Engineer: The target is a thioesterase from Francisellaceae.

Target sequence: MIKDSLFTHTYKMTIPFFDVDMLEIVWHGNYVKYFEMARCSMLKEIGYDYMDMKNDGFAWPIVDLKAKFIRPAKFGQEINIYCDLVEFENRLKINYTITDSLTKIKLCQGYTIQLAVDIDKRETCFVTPHQWQQKIKEIIKK

Starting minibinder sequence: MRRLAEAFVEQYKRFLAERGSVILELEPEVSPYNPDDERTITIRIRFVNPYGEPYRLTVEITFGRDGRIRSGTLELRRLPN

Predicted complex (target, then binder):
């Protein structure tokens, strides 16, 4: 396999009580929220977040998301969410890996795919916006 | 297992409603009982987001023989209009 990740971001959090269900484990829908929290943190580190996207005239809807739940997570558990940026030119694809912070055991993995949409024209962009591509190219040239 | 599937269904209904989505179809399925096999709950939802875009959400949760969750998948995909 060719190495896929162009940029890796790590987001750490502690699972709050309200995220667990009647089985006393994280409700699996909350992993979508965790992906989003980690993605927002990654975009802030990159220096081009959702507010920058909106100010440039673009929305970035998710068009595909998949999550695989490998082991349950519990209230109070500290987790690391690794965001691997793997596509940036035509679409935004991020792979996510969630591990227990102490044991490093994998709890969840998945991906999201987003497309840029020109807000005024209501048109999906074939290539991602220039400012986004410029930020990523600066990062990956290192 | 049926009661647990109903509880998960209510959680996903709430999740989508809180985000302004409208459910078009919701189909829960519980695998037949087999003492030698794992059990699976599958929930298939078609919905429209607040912008009128159709989506499919498919959730599959697998339980071990001890009744605890072993694994699962969640897939969200935007559908063609």
């Amino acid at each position: 396999m060719i190495k896929d990740s162009l940029f890796t971001h790590t987001y750490k959090m502690t699972i709050p009580f309200f995220d667990v269900d009647m089985l006393e484990i994280v409700w699996h829908g909350n992993y979508v929220k965790y992906f989003e929290m980690a993605r927002c943190s990654m975009l802030k580190e990159i220096g081009y977040d959702y507010m920058d996207m909106k100010n440039d005239g673009f929305a970035w809807p998710i068009v595909d998301l998949k999550a695989k739940f490998i082991r349950p997570a519990k209230f109070g558990q500290e987790i690391n969410i690794y965001c691997d940026l793997v596509e940036f030119e035509n679409r935004l694809k991020i792979n996510y890996t969630i591990t227990d912070s102490l044991t490093k055991i994998k709890l969840c993995q998945g991906y999201t795919i987003q497309l840029a949409v020109d807000i005024d024209k209501r048109e999906t962009c074939f290539v991602t916006p220039h400012q986004w591509q410029q930020k990523i190219k600066e990062i990956i040239k290192k | 297992m049926r009661r647990l599937a109903e509880a998960f269904v209510e959680q996903y209904k709430r999740f989508l409603a809180e985000r302004g989505s409208v459910i078009l179809e919701l189909e829960p399925e519980v695998s037949p009982y087999n003492p030698d096999d794992e059990r699976t709950i599958t929930i298939r939802i078609r919905f429209v987001n607040p912008y009128g875009e159709p989506y499919r959400l498919t959730v599959e949760i697998t339980f071990g023989r001890d009744g605890r969750i072993r694994s699962g998948t969640l897939e969200l995909r935007r559908l063609p209009n």

Analyst: Every structure and binding outcome here is predicted rather than measured.

Engineer: What happens with binder Gln11 to Leu, in helix 1?

Analyst: It ranks lower than the starting design, which remains the incumbent. Gln11 rests against target Trp27 and hydrogen-bonds to it. Leu keeps only the packing, and binder Leu4 and Ile69 lose touch with target Leu23. This position may prefer a polar side chain.

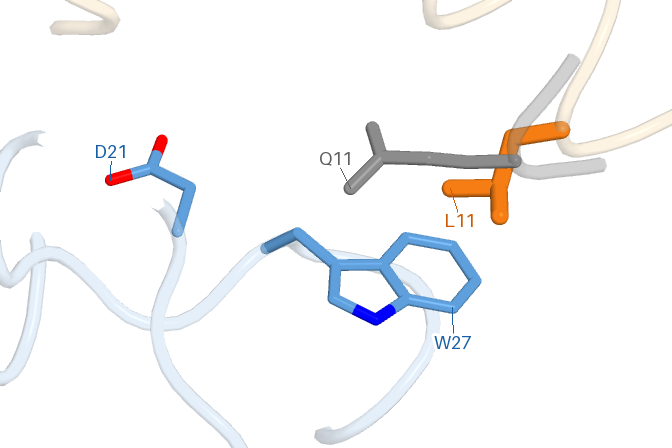
Binder Gln11 to Leu, with the old side chain gray, the new one orange, and target Asp21 and Trp27 blue. Each close-up shows one of several predicted models, with close polar atoms joined by dashes; the discussion ignores those that don't recur across predictions.

Engineer: And binder Leu74 to Glu, in strand 4?

Analyst: Computed binding goes down sharply. Leu74 lies against target Val32 and Phe69 while its backbone pairs with target Ala67. With Glu, the binder cannot be placed reliably, probably because burying a charge on that hydrophobic patch is costly.

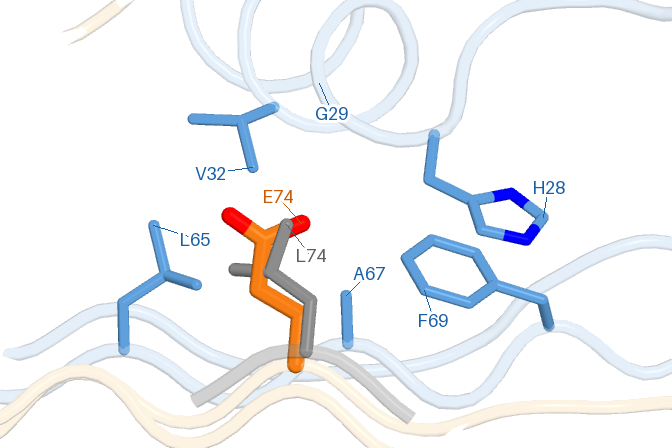
Binder Leu74 to Glu, with target Val32, Ala67 and Phe69.

Engineer: What about binder Ser71 to Leu together with Leu74 to Gln?

Analyst: That is a large predicted loss, with no dependable bound structure. Ser71, also in strand 4, only grazes target Phe69. Putting a polar amide in place of Leu74's hydrocarbon seems the likelier cause, though the mutations are not separated.

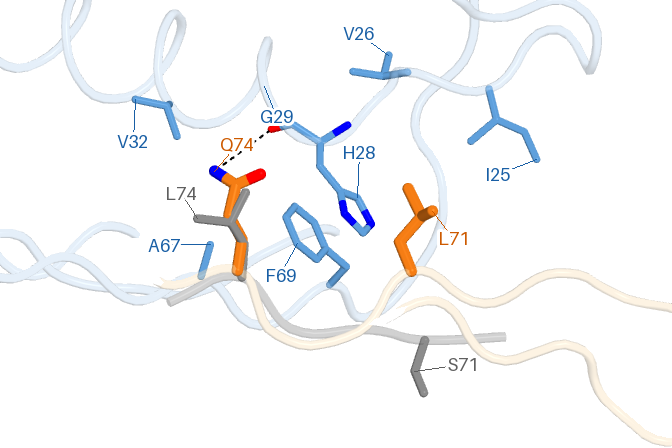
Binder Ser71 to Leu and Leu74 to Gln, with target Ile25, Val32 and Phe69.

Engineer: How does binder Gly72 to Gln fare on that strand?

Analyst: It ranks far lower. Gln keeps glycine's backbone hydrogen bond to target Phe69, packs against that ring and target His28, and hydrogen-bonds to His28. But binder Ile61 loses target Phe69, and binder Ile69 loses target Leu23 and Ile25. A side chain here seems to make its contacts at its neighbours' expense.

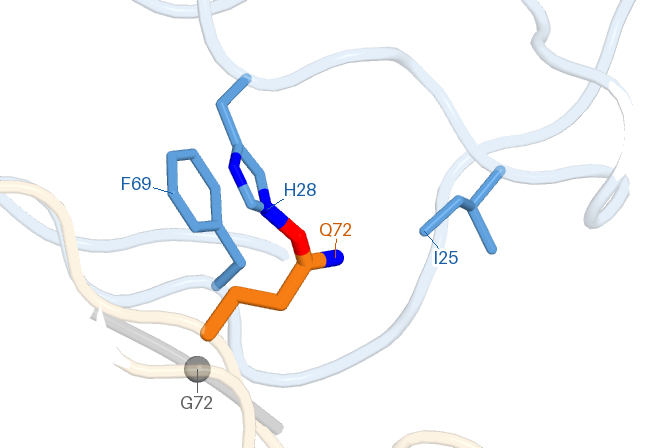
Binder Gln replacing Gly72, with target Ile25, His28 and Phe69.

Engineer: Suppose the binder takes Tyr12 to Glu in helix 1 and Ile61 to Ala in strand 3.

Analyst: The pair is expected to hurt. Tyr12 covers target Trp27, His28 and Gly29, hydrogen-bonding to His28 and the Gly29 backbone. Glu bonds to Trp27 and His28 but packs against Trp27 alone. Ala gives up Ile61's contacts with target His28 and Phe69, although binder Val59 and Leu74 now meet His28. Lost packing at either position could be responsible.

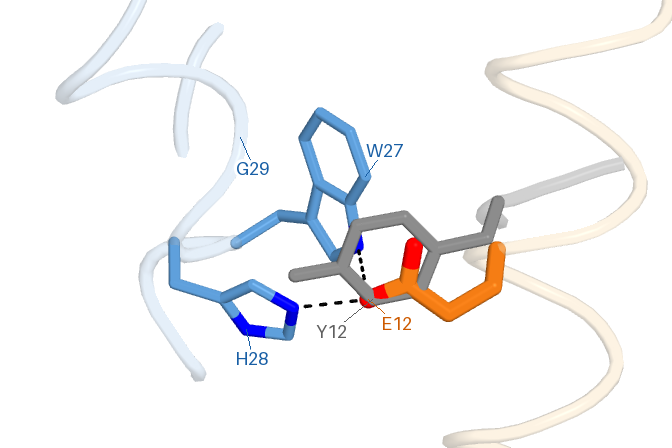
Binder Tyr12 to Glu, with target Trp27, His28 and Gly29.

Engineer: What does binder Phe63 to Val do, in strand 3?

Analyst: Computed binding is essentially unchanged, so the incumbent stays. Phe63 just brushes target Leu23, and Val makes no lasting contact. Binder Leu4 and Ile69 also lose Leu23, and binder Ile61 loses target Phe69, which suggests those losses alone cannot explain other variants' declines.

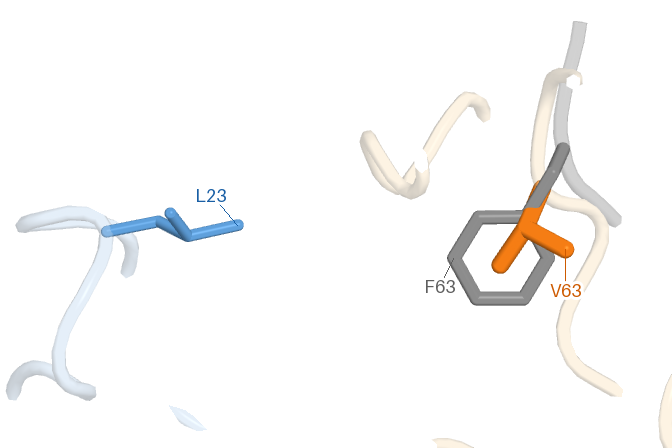
Binder Phe63 to Val, with target Leu23.

Engineer: And binder Phe8 to Tyr with Leu74 to Arg?

Analyst: This variant ranks far lower and has no trustworthy docked arrangement. In the incumbent, Phe8 reaches from helix 1 to target His28. The added hydroxyl's effect is unknown, but Arg, like Glu and Gln, plausibly mismatches the nonpolar surface of target Val32 and Phe69.

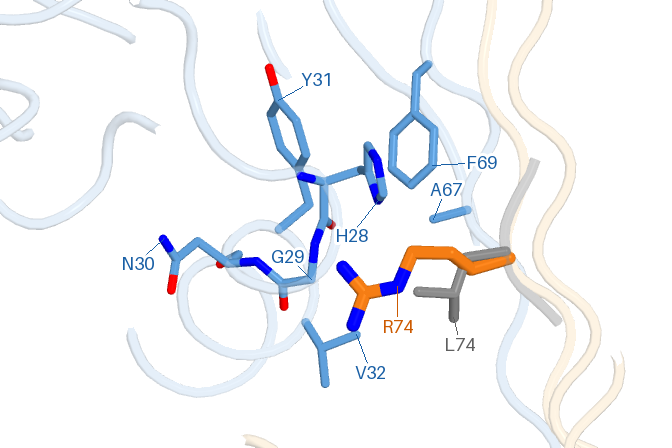
Binder Leu74 to Arg, laid onto the earlier design's pose, with target His28, Val32 and Phe69.

Engineer: What about binder Tyr12 to Leu alone?

Analyst: It is expected to hurt badly. Leu still touches target Trp27 but loses the packing and hydrogen bonds at target His28 and Gly29. Binder Ile69 also comes away from target Leu23 and Ile25. Position 12 appears to need reach and a hydrogen-bonding group, which would fit the milder loss in the Glu variant.

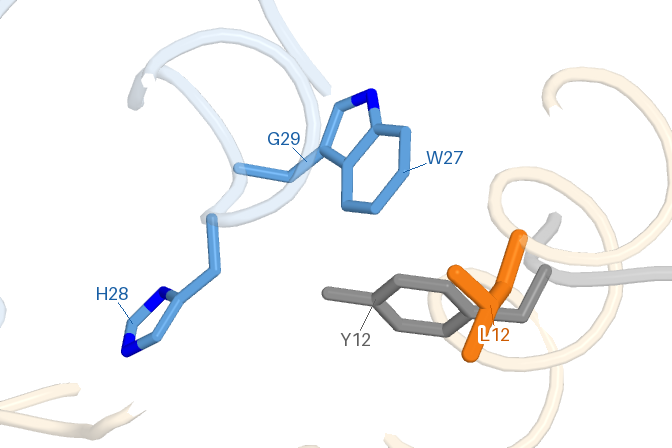
Binder Tyr12 to Leu, with target Trp27, His28 and Gly29.

Engineer: How do binder Gln11 to Val and Phe63 to Leu do together?

Analyst: Computed binding goes down. Neither new side chain keeps a steady hold on the target, so Gln11's interactions with target Trp27 disappear. Since position 63 tolerates Val, I suspect the short, nonpolar residue at 11, though this pair cannot prove it.

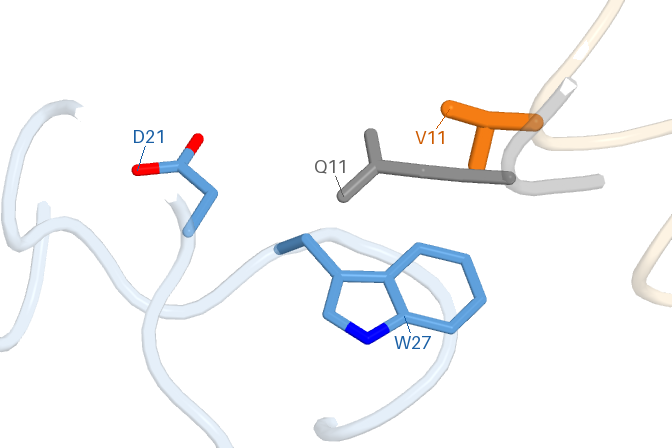
Binder Gln11 to Val, with target Asp21 and Trp27.

Engineer: And binder Leu76 to Pro, in strand 4?

Analyst: The predicted loss is large, and no convincing complex emerges. Leu76 pairs backbone to backbone with target Leu65. Proline lacks an amide hydrogen and fits poorly in a regular strand, so it probably disrupts the pairing between the two proteins.

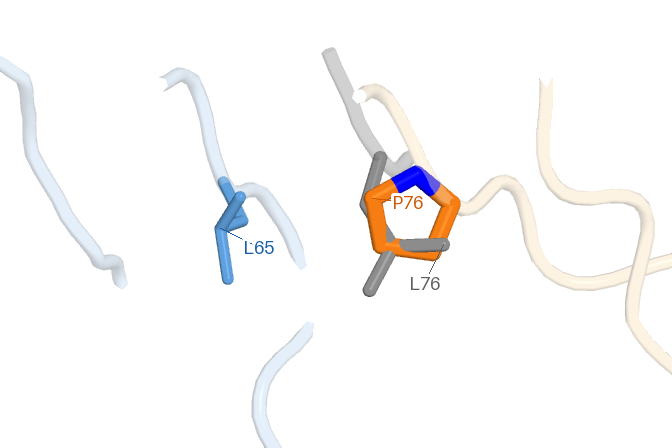
Binder Leu76 to Pro, with target Leu65.

Engineer: Farther along that strand, what about binder Arg78 to Trp?

Analyst: It ranks about level with the incumbent and is not kept. Both residues lie against target Val63 and hydrogen-bond to it through the backbone. Trp also reaches target Thr124 without evident benefit, so the backbone may matter more than the side chain here.

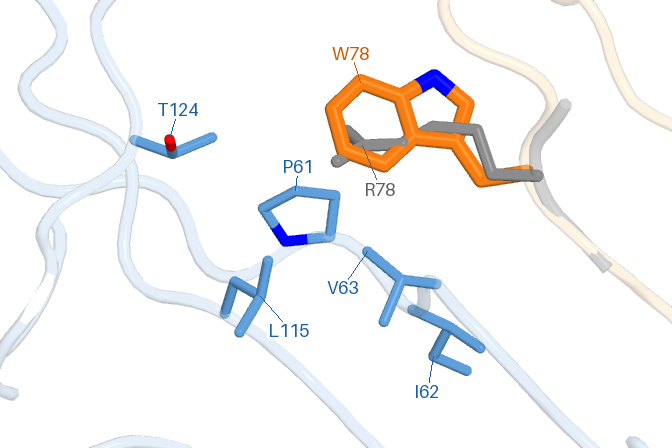
Binder Arg78 to Trp, with target Val63, Leu115 and Thr124.

Engineer: What comes of binder Phe15 to Asn plus Leu74 to Phe?

Analyst: Computed binding goes down steeply. In helix 1, Asn abandons Phe15's contact with target Trp27. Phe74 retains leucine's contacts and adds target Leu65. The missing ring at 15, the extra bulk at 74, or both could be at fault.

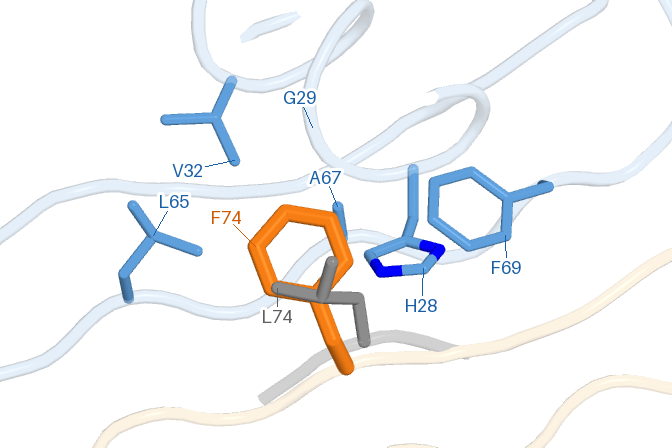
Binder Leu74 to Phe, with target Val32, Leu65 and Phe69.

Engineer: And binder Gly72 to Gln combined with Leu74 to Ile?

Analyst: The combination ranks far below the incumbent. Gln again hydrogen-bonds to target His28, while Ile trades packing against target Val32 for target Ala67. Both backbone pairings survive. Gln72 alone brings a large predicted loss, so this says little about Ile.

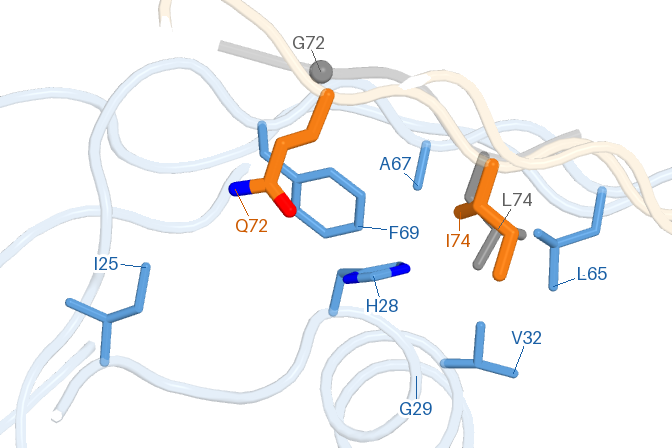
Binder Gly72 to Gln and Leu74 to Ile, with target His28, Val32, Ala67 and Phe69.

Engineer: What about binder Ile69 to Phe, in the loop before strand 4?

Analyst: That is a predicted gain, and the variant becomes the incumbent. Ile touches target Leu23 and Ile25. The new ring leaves Leu23, keeps Ile25 and reaches the target's own Phe69, Arg71 and Pro72. A broad aromatic face probably covers these loop residues more fully. Helix 1 may contribute too: binder Phe8 now meets target Trp27, binder Phe15 meets target Val32, and binder Arg19 forms a salt bridge with target Glu36.

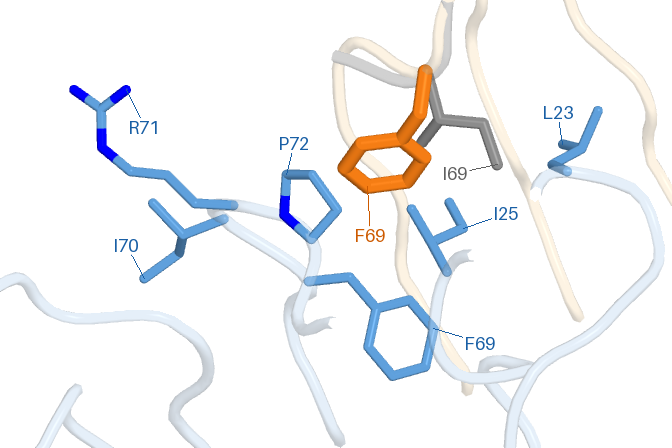
Binder Ile69 to Phe, with target Leu23, Ile25, Phe69, Arg71 and Pro72.

Engineer: On that background, how do binder Gln11 to Asn and Tyr12 to Trp fare?

Analyst: Computed binding goes up, and both mutations join binder Phe69 in the new incumbent. Asn stays polar and rests against target Trp27, though without Gln's hydrogen bond. Like Tyr, Trp spans target Trp27, His28 and Gly29 and hydrogen-bonds to His28. Binder Val59 gains contact with His28, while binder Arg19 loses its salt bridge. The larger ring may fill the site better, but neither mutation can be credited alone.

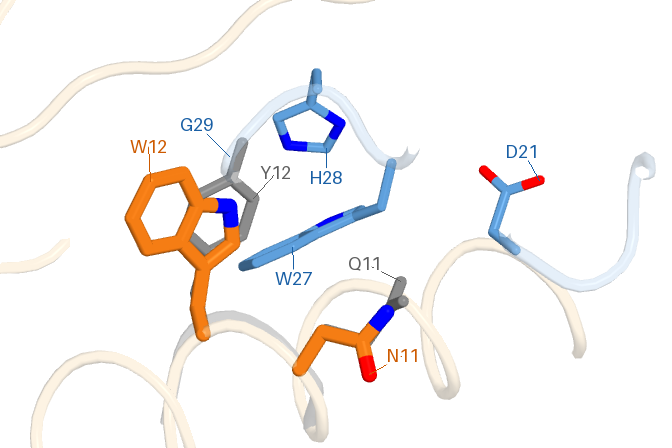
Binder Gln11 to Asn and Tyr12 to Trp, with target Asp21, Trp27, His28 and Gly29.

Engineer: What happens with binder Gly72 to Phe and Arg78 to Val?

Analyst: Together they are expected to hurt greatly. Val preserves Arg's contacts with target Val63. Phe72 keeps the backbone bond and presses against target His28, Tyr31 and Phe69, while binder Ile61, Phe63 and Phe69 each lose some packing. Crowding at 72 would fit the Gln variants too, although Val may share the blame.

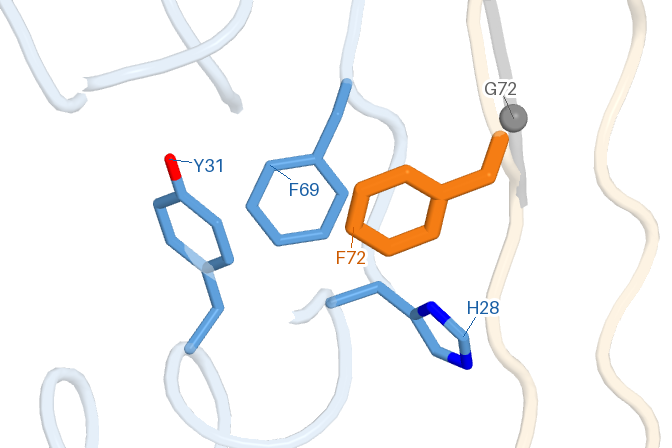
Binder Gly72 to Phe, with target His28, Tyr31 and Phe69.

Engineer: And binder Ile61 to Leu?

Analyst: Computed binding holds about steady, and Ile stays. Both side chains sit against target His28 and Phe69, so a similarly sized hydrophobic residue seems acceptable. Binder Phe8 picks up target Asp21, while binder Phe63 loses target Leu23 and binder Phe69 loses target Arg71.

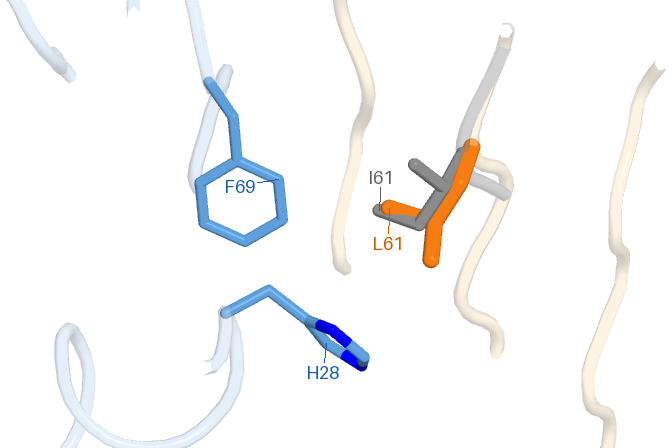
Binder Ile61 to Leu, with target His28 and Phe69.

Engineer: Which design ranks highest overall?

Analyst: The one carrying Gln11 to Asn, Tyr12 to Trp and Ile69 to Phe. It ranks far higher than the start, and its interface is predicted with confidence.

Final sequence: MRRLAEAFVENWKRFLAERGSVILELEPEVSPYNPDDERTITIRIRFVNPYGEPYRLTVEITFGRDGRFRSGTLELRRLPN

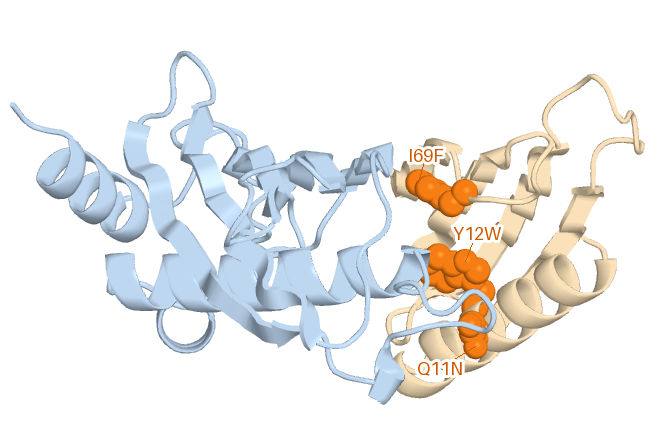
The whole final complex, with the target pale blue, the binder pale orange, and side chains that differ from the start as orange spheres.

Engineer: What does this target want from a binder?

Analyst: The predictions favor a strand whose backbone pairs binder positions 72, 74, 76 and 78 with target Phe69, Ala67, Leu65 and Val63. They prefer Gly at 72 and Leu at 74, against target Val32 and Phe69. In the preceding loop, they favor Phe at binder 69, reaching from target Ile25 to Pro72.

On the binder's helix, the favored design presents Phe8, Trp12 and Phe15 around target Trp27 and His28. Position 12 seems best served by an aromatic ring that can also hydrogen-bond to His28, with a polar amide beside it at 11. Binder position 61 accepts Ile or Leu, and 63 and 78 allow some variation.

The predictions argue against bulk at binder 72, charged or polar residues at 74, proline at 76, and aliphatic replacements at 11 or 12. Extra contacts alone do not assure a predicted gain, as the side chains at 72 and 78 show.